Side-chain replacements in a nanobody against a winged helix-turn-helix regulator

The target is a bacterial transcriptional regulator of the winged helix-turn-helix family. Its sequence is: MEAVLKAIAAPRRRQILALVRDGELSAGEIAEHFDVTRPAVSQHLTVLKEAGLVSERRNGTRRLYRARPEGLGELKAFFEEFWDERLDALKREAEREERAKRGSSRAGN

The site is a mostly helical surface that mixes hydrophobic and charged side chains. The binder is a 115-residue nanobody with three binding loops, CDR1, CDR2 and CDR3. It starts as: QLQLVESGGGLVQAGGSMRLSCAASRNIDDTHTGWHRQAPGKQRELVAKIIVKKTTYADSVKGRFTISRDNTKNTVYLQMNSLKVEDTAVYYCAADDPFGLHRYWGQGTQVTVSS

Predicted complex (target, then binder):
Amino acid sequence: MEAVLKAIAAPRRRQILALVRDGELSAGEIAEHFDVTRPAVSQHLTVLKEAGLVSERRNGTRRLYRARPEGLGELKAFFEEFWDERLDALKREAEREERAKRGSSRAGN
Amino acid sequence: QLQLVESGGGLVQAGGSMRLSCAASRNIDDTHTGWHRQAPGKQRELVAKIIVKKTTYADSVKGRFTISRDNTKNTVYLQMNSLKVEDTAVYYCAADDPFGLHRYWGQGTQVTVSS
Repeated sequence: MEAVLKAIAAPRRRQILALVRDGELSAGEIAEHFDVTRPAVSQHLTVLKEAGLVSERRNGTRRLYRARPEGLGELKAFFEEFWDERLDALKREAEREERAKRGSSRAGN
Repeated sequence: QLQLVESGGGLVQAGGSMRLSCAASRNIDDTHTGWHRQAPGKQRELVAKIIVKKTTYADSVKGRFTISRDNTKNTVYLQMNSLKVEDTAVYYCAADDPFGLHRYWGQGTQVTVSS
């Protein structure tokens, strides 16, 4: 899960994942949507693939990428569990940080 | 969470034009964002959507409707030209998160095309 969270922390990787959710695209086709170089996109795709969020399929000499349904399902399960129980934890953490800025002490994390 | 507010609907004569706006409460450039419509007695159907620069249109509106996005205003637009009576519906703005886990809906705006 740590690799997945790191992979989606970057805005560009979230955009790529959303772009390939409904269909397959090559790195070149993805790059055209962002006006960036193919190598820059390929680096992002490697991170996404290693996190299990995209799959790669060969079609002749081209490599096509698509969001992996299982990886998205695991994200959904993680965020639903986190969101249901951990929303209050996030609010408590934000409140602790605000007190710390005012000189309030709090328990370590 | 994400809130979506539609505006721009109303009454228009057939052959006329109208632009719908959808203002989002946060950045939406990593989302599938678009428009659906529901005519009386029918199921809600996709009209147009956009992700990054990729656009998708229903066949019934191709060449007449154009979706666009202004990320500096977190707003998605639907330009509707050459309107027909069959375009009459409630138009809903929708946005998915980048992972497709949640879809957020606006309240809808009525578009009525009179002959």

All structures and outcomes here are computed rather than measured, so read every effect on binding as a prediction. Numbering is sequential along each chain and follows no antibody scheme.

Problem 1. Binder His32, in CDR1, hydrogen-bonds to the backbone of target Ala18 and rests against Ala18 and Arg21. Binder Leu101, in CDR3, touches target Lys76. Might a variant with His32→Trp and Leu101→Trp be expected to bind more poorly?

Solution. No; it is predicted to bind better, and both replacements are carried forward. Trp32 keeps the Ala18 contacts but leaves Arg21, while Trp101 spreads over target Leu75, Lys76 and Phe79. Some packing on target Arg14 and His33 is lost elsewhere. Greater hydrophobic burial may explain the gain, though neither replacement can be credited alone.

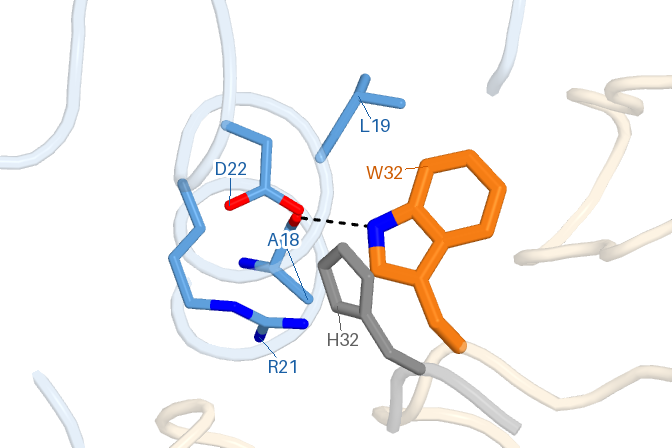
His32→Trp beside target Ala18, Leu19, Arg21 and Asp22, with the old side chain gray, the new one orange and target residues blue. The close-ups each come from a single predicted structure, whose polar contacts are dashed; some don't hold up in repeat predictions, and the text doesn't count them.

Problem 2. Binder Thr56, in CDR2, makes no lasting contact with the target. Estimate whether Thr56→Glu improves, impairs or maintains binding.

Solution. It likely maintains predicted binding. Glutamate finds no steady partner either, which probably explains why its charge matters little. Thr56 stays.

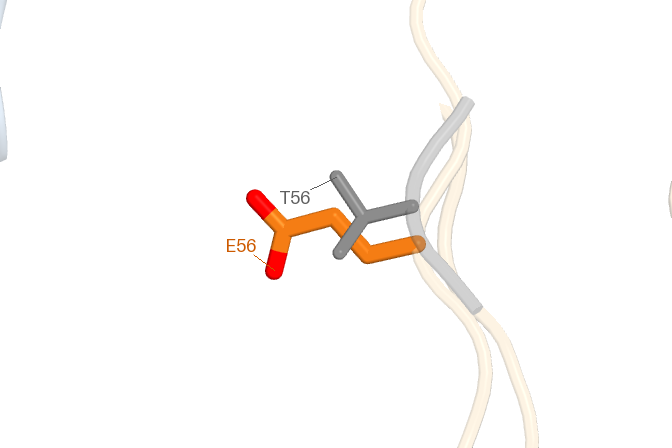
Thr56→Glu, with no target residue near enough to draw.

Problem 3. Binder Trp101 lies against target Leu75, Lys76 and Phe79. Is it true, as a colleague thinks, that the Trp101→Tyr variant binds more poorly than the best design so far?

Solution. Yes, predicted binding is far poorer, and the binder cannot be placed reliably. Tyrosine is still aromatic, but its hydroxyl may be costly to bury in this largely nonpolar patch.

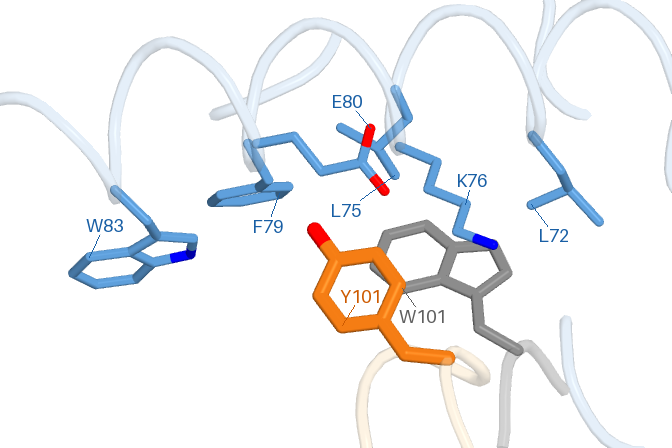
Trp101→Tyr, laid onto the earlier pose, near target Leu75, Lys76 and Phe79.

Problem 4. Binder Asp30, in CDR1, forms a salt bridge with target Arg14. Might Asp30→Glu be expected to weaken binding?

Solution. Yes, much poorer binding is expected, and no dependable complex emerges. The charge is unchanged, so the extra methylene may put the carboxylate in an unsuitable place.

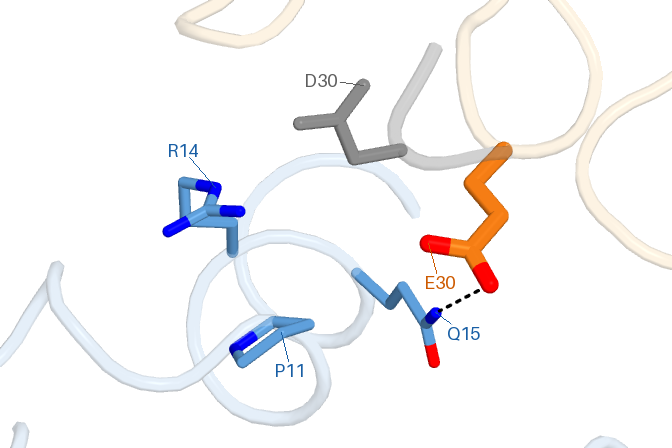
Asp30→Glu near target Pro11, Arg14 and Gln15.

Problem 5. Binder Lys54, in CDR2, leans on target Leu19 and His33. Binder Pro98, in CDR3, hydrogen-bonds through its backbone to target Arg21. Estimate whether Lys54→Tyr with Pro98→Glu improves, impairs or maintains binding.

Solution. The pair is predicted to impair it greatly, leaving the binder's position uncertain. A bulky ring may not fit where lysine lies, or losing proline may loosen CDR3; this round cannot separate the two.

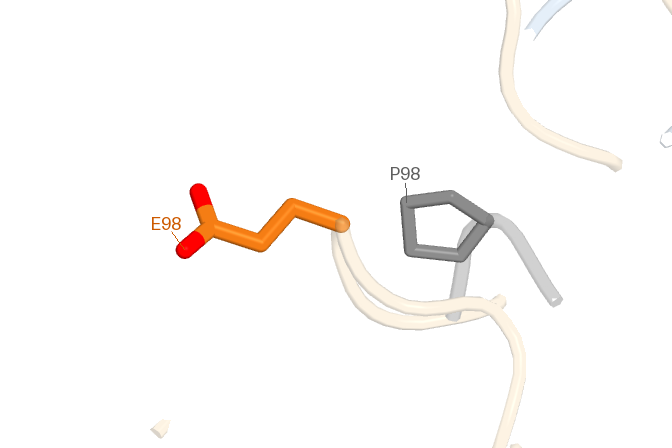
Pro98→Glu, laid onto the earlier pose, with no target residue near enough to draw.

Problem 6. A colleague thinks that Asp30→Ser, which replaces the binder's salt-bridge partner for target Arg14, gives poorer binding than the best design so far. Do you agree?

Solution. The prediction supports the colleague: binding is poorer. Ser30 only grazes target Gln15 and Ala18, and the salt bridge is gone. Together with round 4, this suggests that both charge and length matter here.

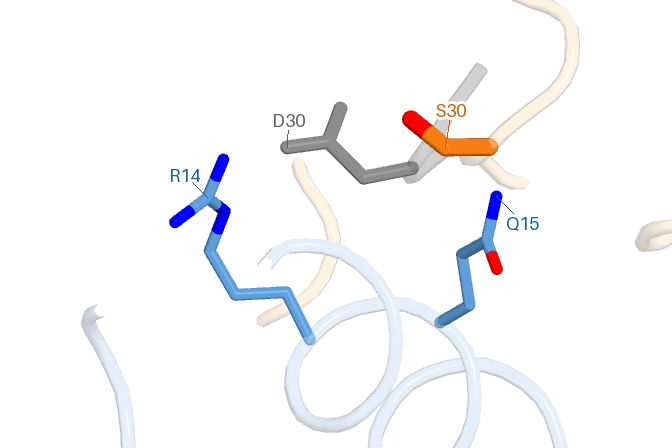
Asp30→Ser near target Arg14 and Gln15.

Problem 7. Binder Val52, in CDR2, nestles against target Gln15 and Phe34. Might the Val52→Asp variant be expected to bind more poorly?

Solution. Yes, far poorer binding is expected, with no convincing fit to the target. A carboxylate pressed against a phenyl ring would probably shed water and gain little in return.

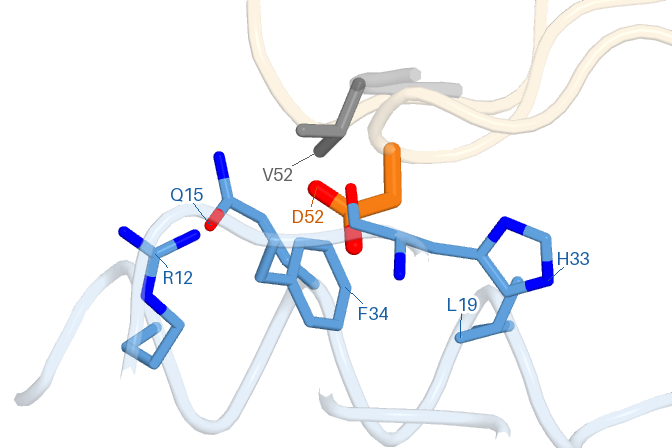
Val52→Asp, laid onto the earlier pose, near target Gln15, His33 and Phe34.

Problem 8. In the binder's CDR3, Asp97 just brushes target Arg21, and Trp101 covers target Leu75, Lys76 and Phe79. Estimate whether Asp97→Glu with Trp101→Glu improves, impairs or maintains binding.

Solution. Predicted binding is severely impaired, and no trustworthy arrangement is found. Trading an aromatic ring for a charge on a hydrophobic patch is a plausible cause, even with Lys76 nearby, but Glu97 may contribute.

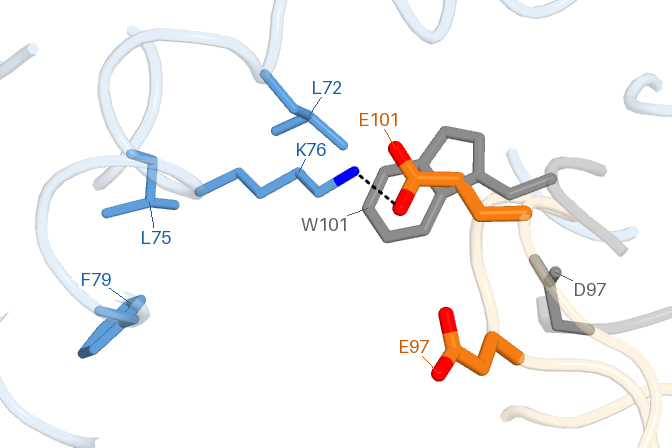
Trp101→Glu and Asp97→Glu, with target Leu72, Leu75, Lys76 and Phe79.

Problem 9. Binder Ile51, in CDR2, contacts target Ala18. Is it true, as a colleague suspects, that the Ile51→Leu variant binds more poorly than the best design so far?

Solution. No, it is predicted to bind more strongly, and Leu51 is kept. It reaches target Leu19 as well as Ala18, and binder Asp30 regains its packing against target Arg14. Leucine branches farther from the backbone than isoleucine, which seems to suit this helix face.

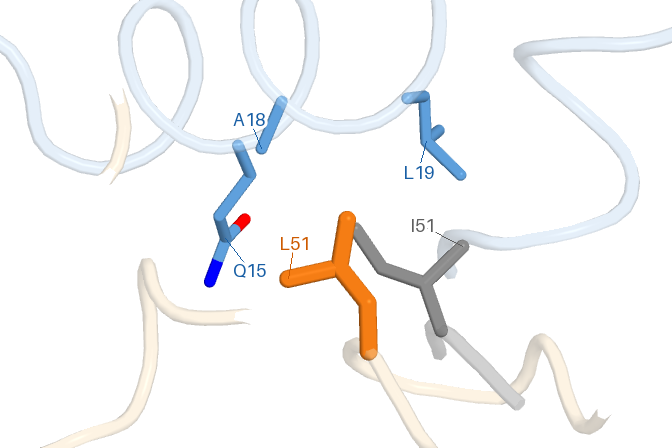
Ile51→Leu near target Gln15, Ala18 and Leu19.

Problem 10. Binder Trp32 sits against target Ala18 and hydrogen-bonds to its backbone, while binder Leu51 touches Ala18 and Leu19. Might Trp32→Tyr with Leu51→Ile be expected to weaken binding?

Solution. Yes, a large loss is expected, and the complex is no longer well defined. Ile51 is tolerated in earlier designs, so suspicion falls mainly on Tyr32, which may not reproduce the shape and hydrogen-bond geometry of tryptophan.

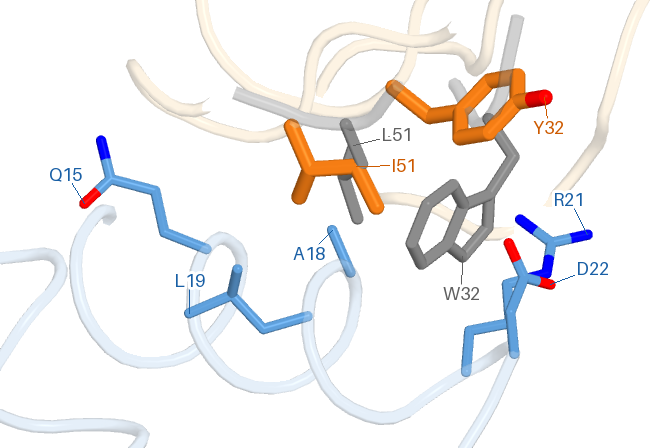
Leu51→Ile and Trp32→Tyr near target Ala18, Leu19, Arg21 and Asp22.

Problem 11. Binder Leu51 meets target Ala18 and Leu19, and binder Asp97 lightly touches target Arg21. Estimate whether Leu51→Tyr with Asp97→Gly improves, impairs or maintains binding.

Solution. The pair is predicted to impair it sharply, with no reliable placement of the binder. Tyrosine may crowd the helix, glycine may make CDR3 too flexible, or both.

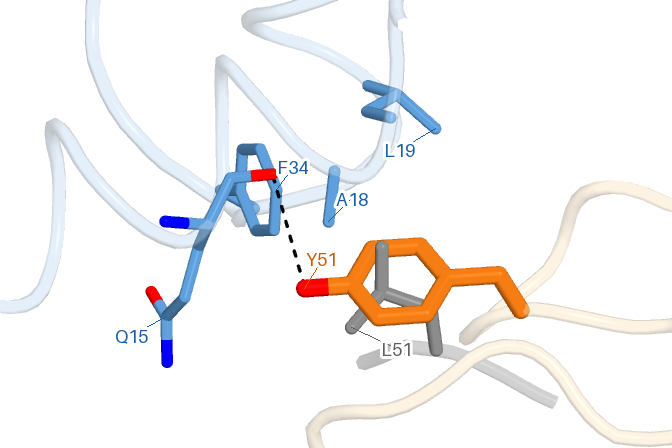
Leu51→Tyr near target Gln15, Ala18, Leu19 and Phe34.

Problem 12. Binder Asp96, in CDR3, forms a salt bridge with target Arg21. A colleague expects the Asp96→Glu variant to bind more poorly than the best design so far. What is your opinion?

Solution. It is predicted to bind more strongly, so Glu96 is carried forward. The same salt bridge forms, and the contacts alone do not explain the gain. A longer side chain may reach Arg21 with less strain.

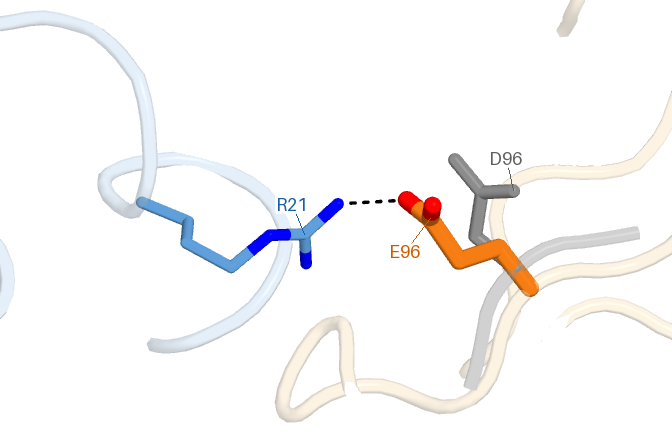
Asp96→Glu beside target Arg21.

Problem 13. Binder Trp32 both packs against and hydrogen-bonds to target Ala18, and binder Val52 contacts target Gln15 and Phe34. Might Trp32→His with Val52→Thr be expected to give poorer binding?

Solution. Yes, much poorer binding is expected. His32 keeps the hydrogen bond but loses the packing, and Thr52 keeps Phe34 but loses Gln15. Thinner nonpolar contact at either position could be responsible.

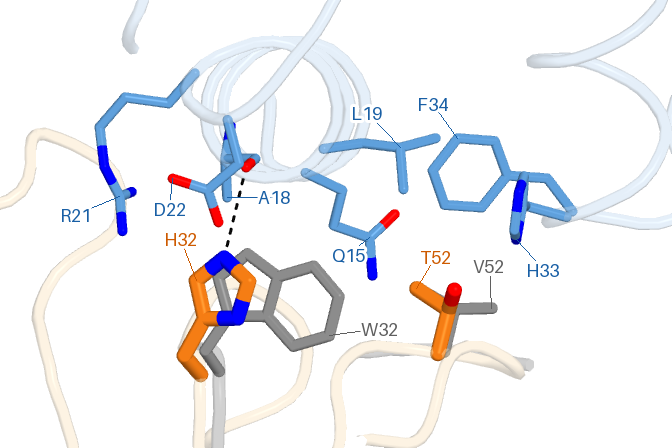
Val52→Thr and Trp32→His near target Gln15, Ala18 and Phe34.

Problem 14. In the binder's CDR3, Glu96 makes a salt bridge with target Arg21, which Gly100 scarcely reaches. Estimate whether Glu96→Gln with Gly100→Glu improves, impairs or maintains binding.

Solution. Predicted binding is greatly impaired. Glu100 lies against Arg21 and takes over the salt bridge, Gln96 makes only glancing contact, and binder Pro98 loses its backbone hydrogen bond to that arginine. The new pairing may come at the cost of the loop's fit.

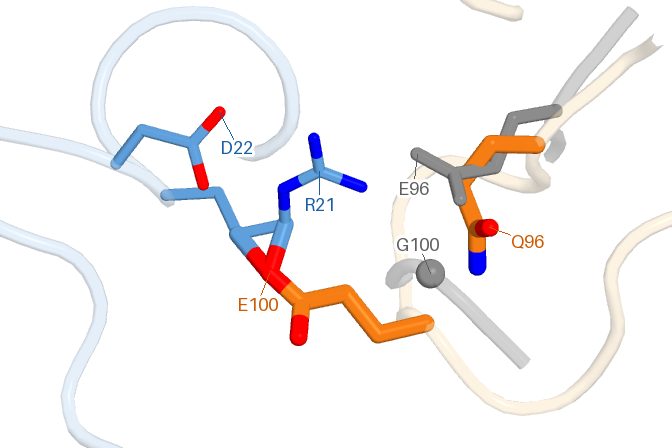
Gly100→Glu and Glu96→Gln near target Arg21 and Asp22.

Problem 15. Binder Phe99, in CDR3, sits among target Ile8, Leu17, Leu72 and Leu75. Is it true, as a colleague thinks, that the Phe99→Met variant binds more poorly than the best design so far?

Solution. Yes, the prediction agrees. Met99 retains only the contact with Leu72. Methionine is hydrophobic too, but its slim, flexible chain probably fills this pocket less well than a broad ring.

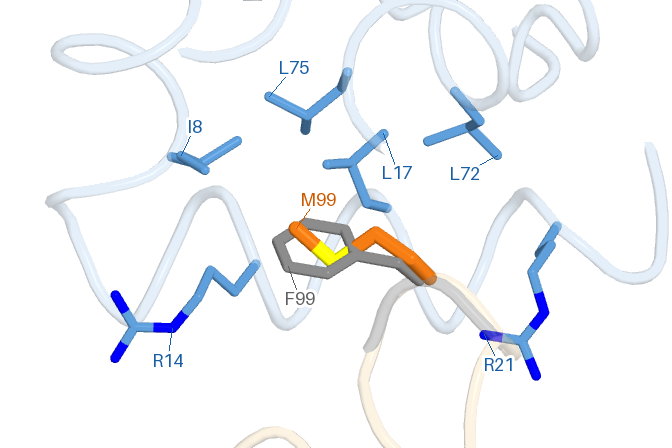
Phe99→Met among target Ile8, Leu17, Leu72 and Leu75.

Problem 16. Binder Glu96 pairs its charge with target Arg21. Might Glu96→Gln on its own be expected to weaken binding?

Solution. No; predicted binding is similar, and Glu96 stays. Gln96 hydrogen-bonds to Arg21, and binder Lys49 gains a salt bridge with target Asp22. Reach may thus matter more than charge at position 96. The result also points to Gly100→Glu, alone or in combination, as the source of the loss in round 14.

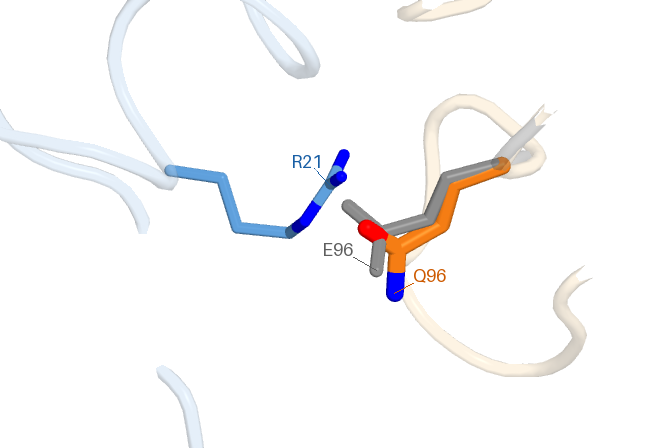
Glu96→Gln beside target Arg21, with the old binder laid onto the new pose.

Problem 17. Binder Trp101 rests on target Leu75, Lys76 and Phe79. Estimate whether Trp101→Asp improves, impairs or maintains binding.

Solution. It is predicted to impair binding severely, and no credible complex results. A short, charged side chain presumably cannot cover this nonpolar surface, which is consistent with round 8.

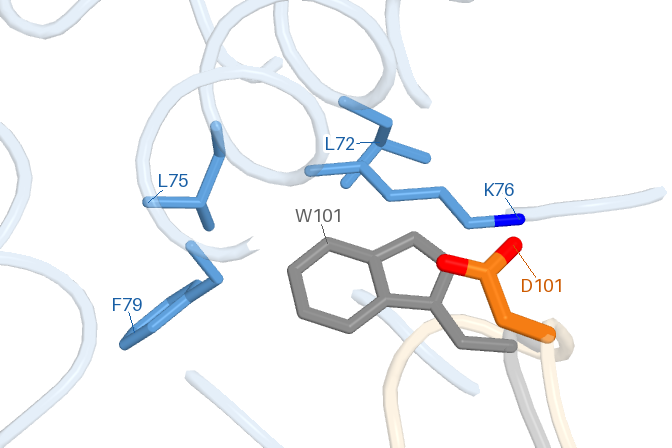
Trp101→Asp, laid onto the earlier pose, near target Leu72, Leu75, Lys76 and Phe79.

Problem 18. Binder Asp97 skims target Arg21, while binder Pro98 touches target Arg14 and hydrogen-bonds through its backbone to Arg21. A colleague thinks that Asp97→Pro with Pro98→Ala gives poorer binding than the best design so far. Is that so?

Solution. Yes, predicted binding is far poorer. Both new residues make backbone hydrogen bonds to Arg21, but Ala98 lies against target Ala18 instead of Arg14, and binder Trp32 loses its own packing on Ala18. Moving the proline probably reshapes the loop and disturbs its neighbors.

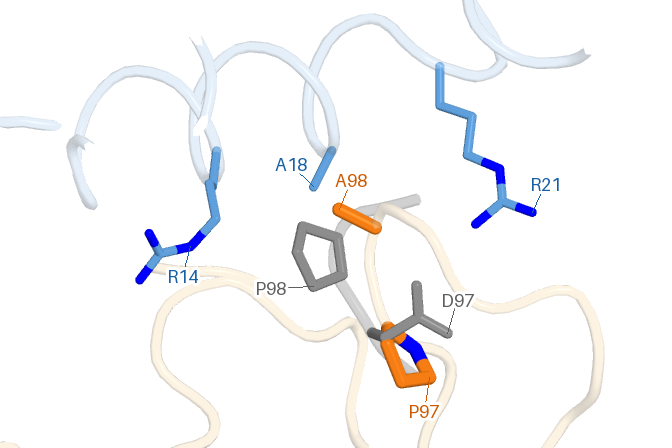
Pro98→Ala and Asp97→Pro near target Arg14, Ala18 and Arg21.

Problem 19. Binder Thr31, in CDR1, has no stable target contact, and binder Trp101 touches target Leu75, Lys76 and Phe79. Might Thr31→Tyr with Trp101→Phe be expected to weaken binding?

Solution. No; better binding is predicted, and both replacements are kept. Phe101 holds on to Leu75 and Lys76 and exchanges Phe79 for target Leu72, while Tyr31 finds no steady partner. A compact ring without a hydroxyl may suit the patch at position 101, although an indirect effect of Tyr31 cannot be excluded.

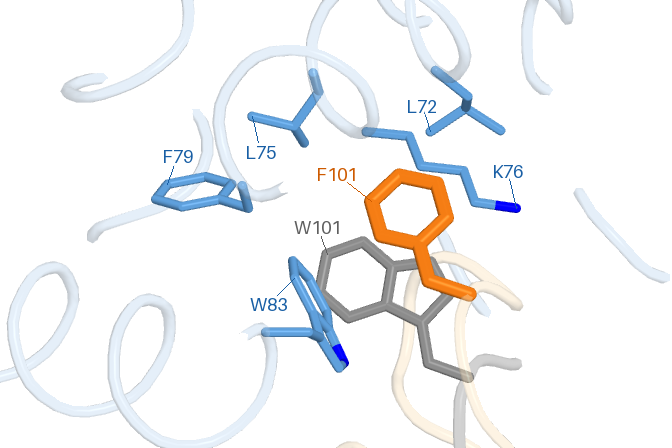
Trp101→Phe near target Leu72, Leu75, Lys76 and Phe79.

The best design overall is that of round 19, which differs from the start by Thr31→Tyr, His32→Trp, Ile51→Leu, Asp96→Glu and Leu101→Phe. It is predicted to bind far better than the starting design, and its interface is modeled with confidence. Its sequence is: QLQLVESGGGLVQAGGSMRLSCAASRNIDDYWTGWHRQAPGKQRELVAKILVKKTTYADSVKGRFTISRDNTKNTVYLQMNSLKVEDTAVYYCAAEDPFGFHRYWGQGTQVTVSS

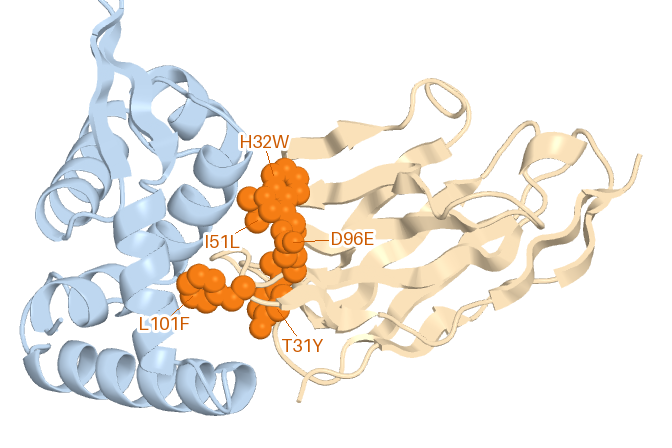
The whole final complex, with the target pale blue, the binder pale orange and the side chains that differ from the start as orange spheres.

Against this target, the predictions favor closely fitted hydrophobic side chains in two areas. In one, binder Phe99 and Phe101 cover the surface formed by target Ile8, Leu17, Leu72, Leu75 and Lys76. In the other, binder Trp32 and Leu51 meet the helix around target Ala18 and Leu19, with binder Val52 against target Gln15 and Phe34.

Among the polar contacts, they favor a short acid at binder position 30 for target Arg14, and the longer glutamate or glutamine at position 96 for target Arg21. They also favor leaving binder Asp97, Pro98 and Gly100 in place, perhaps to preserve the shape of CDR3, though that evidence comes from paired replacements. Binder Lys49 and Lys53 add salt bridges to target Asp22 and Asp35, but their importance is untested.

The predictions disfavor an acid or tyrosine at binder position 101, aspartate at 52, methionine at 99, and glutamate or serine at 30. Less certainly, they disfavor tyrosine at 32 or 51. Chemical similarity is a weak guide here: the same step from aspartate to glutamate improves predicted binding at position 96 and greatly weakens it at position 30.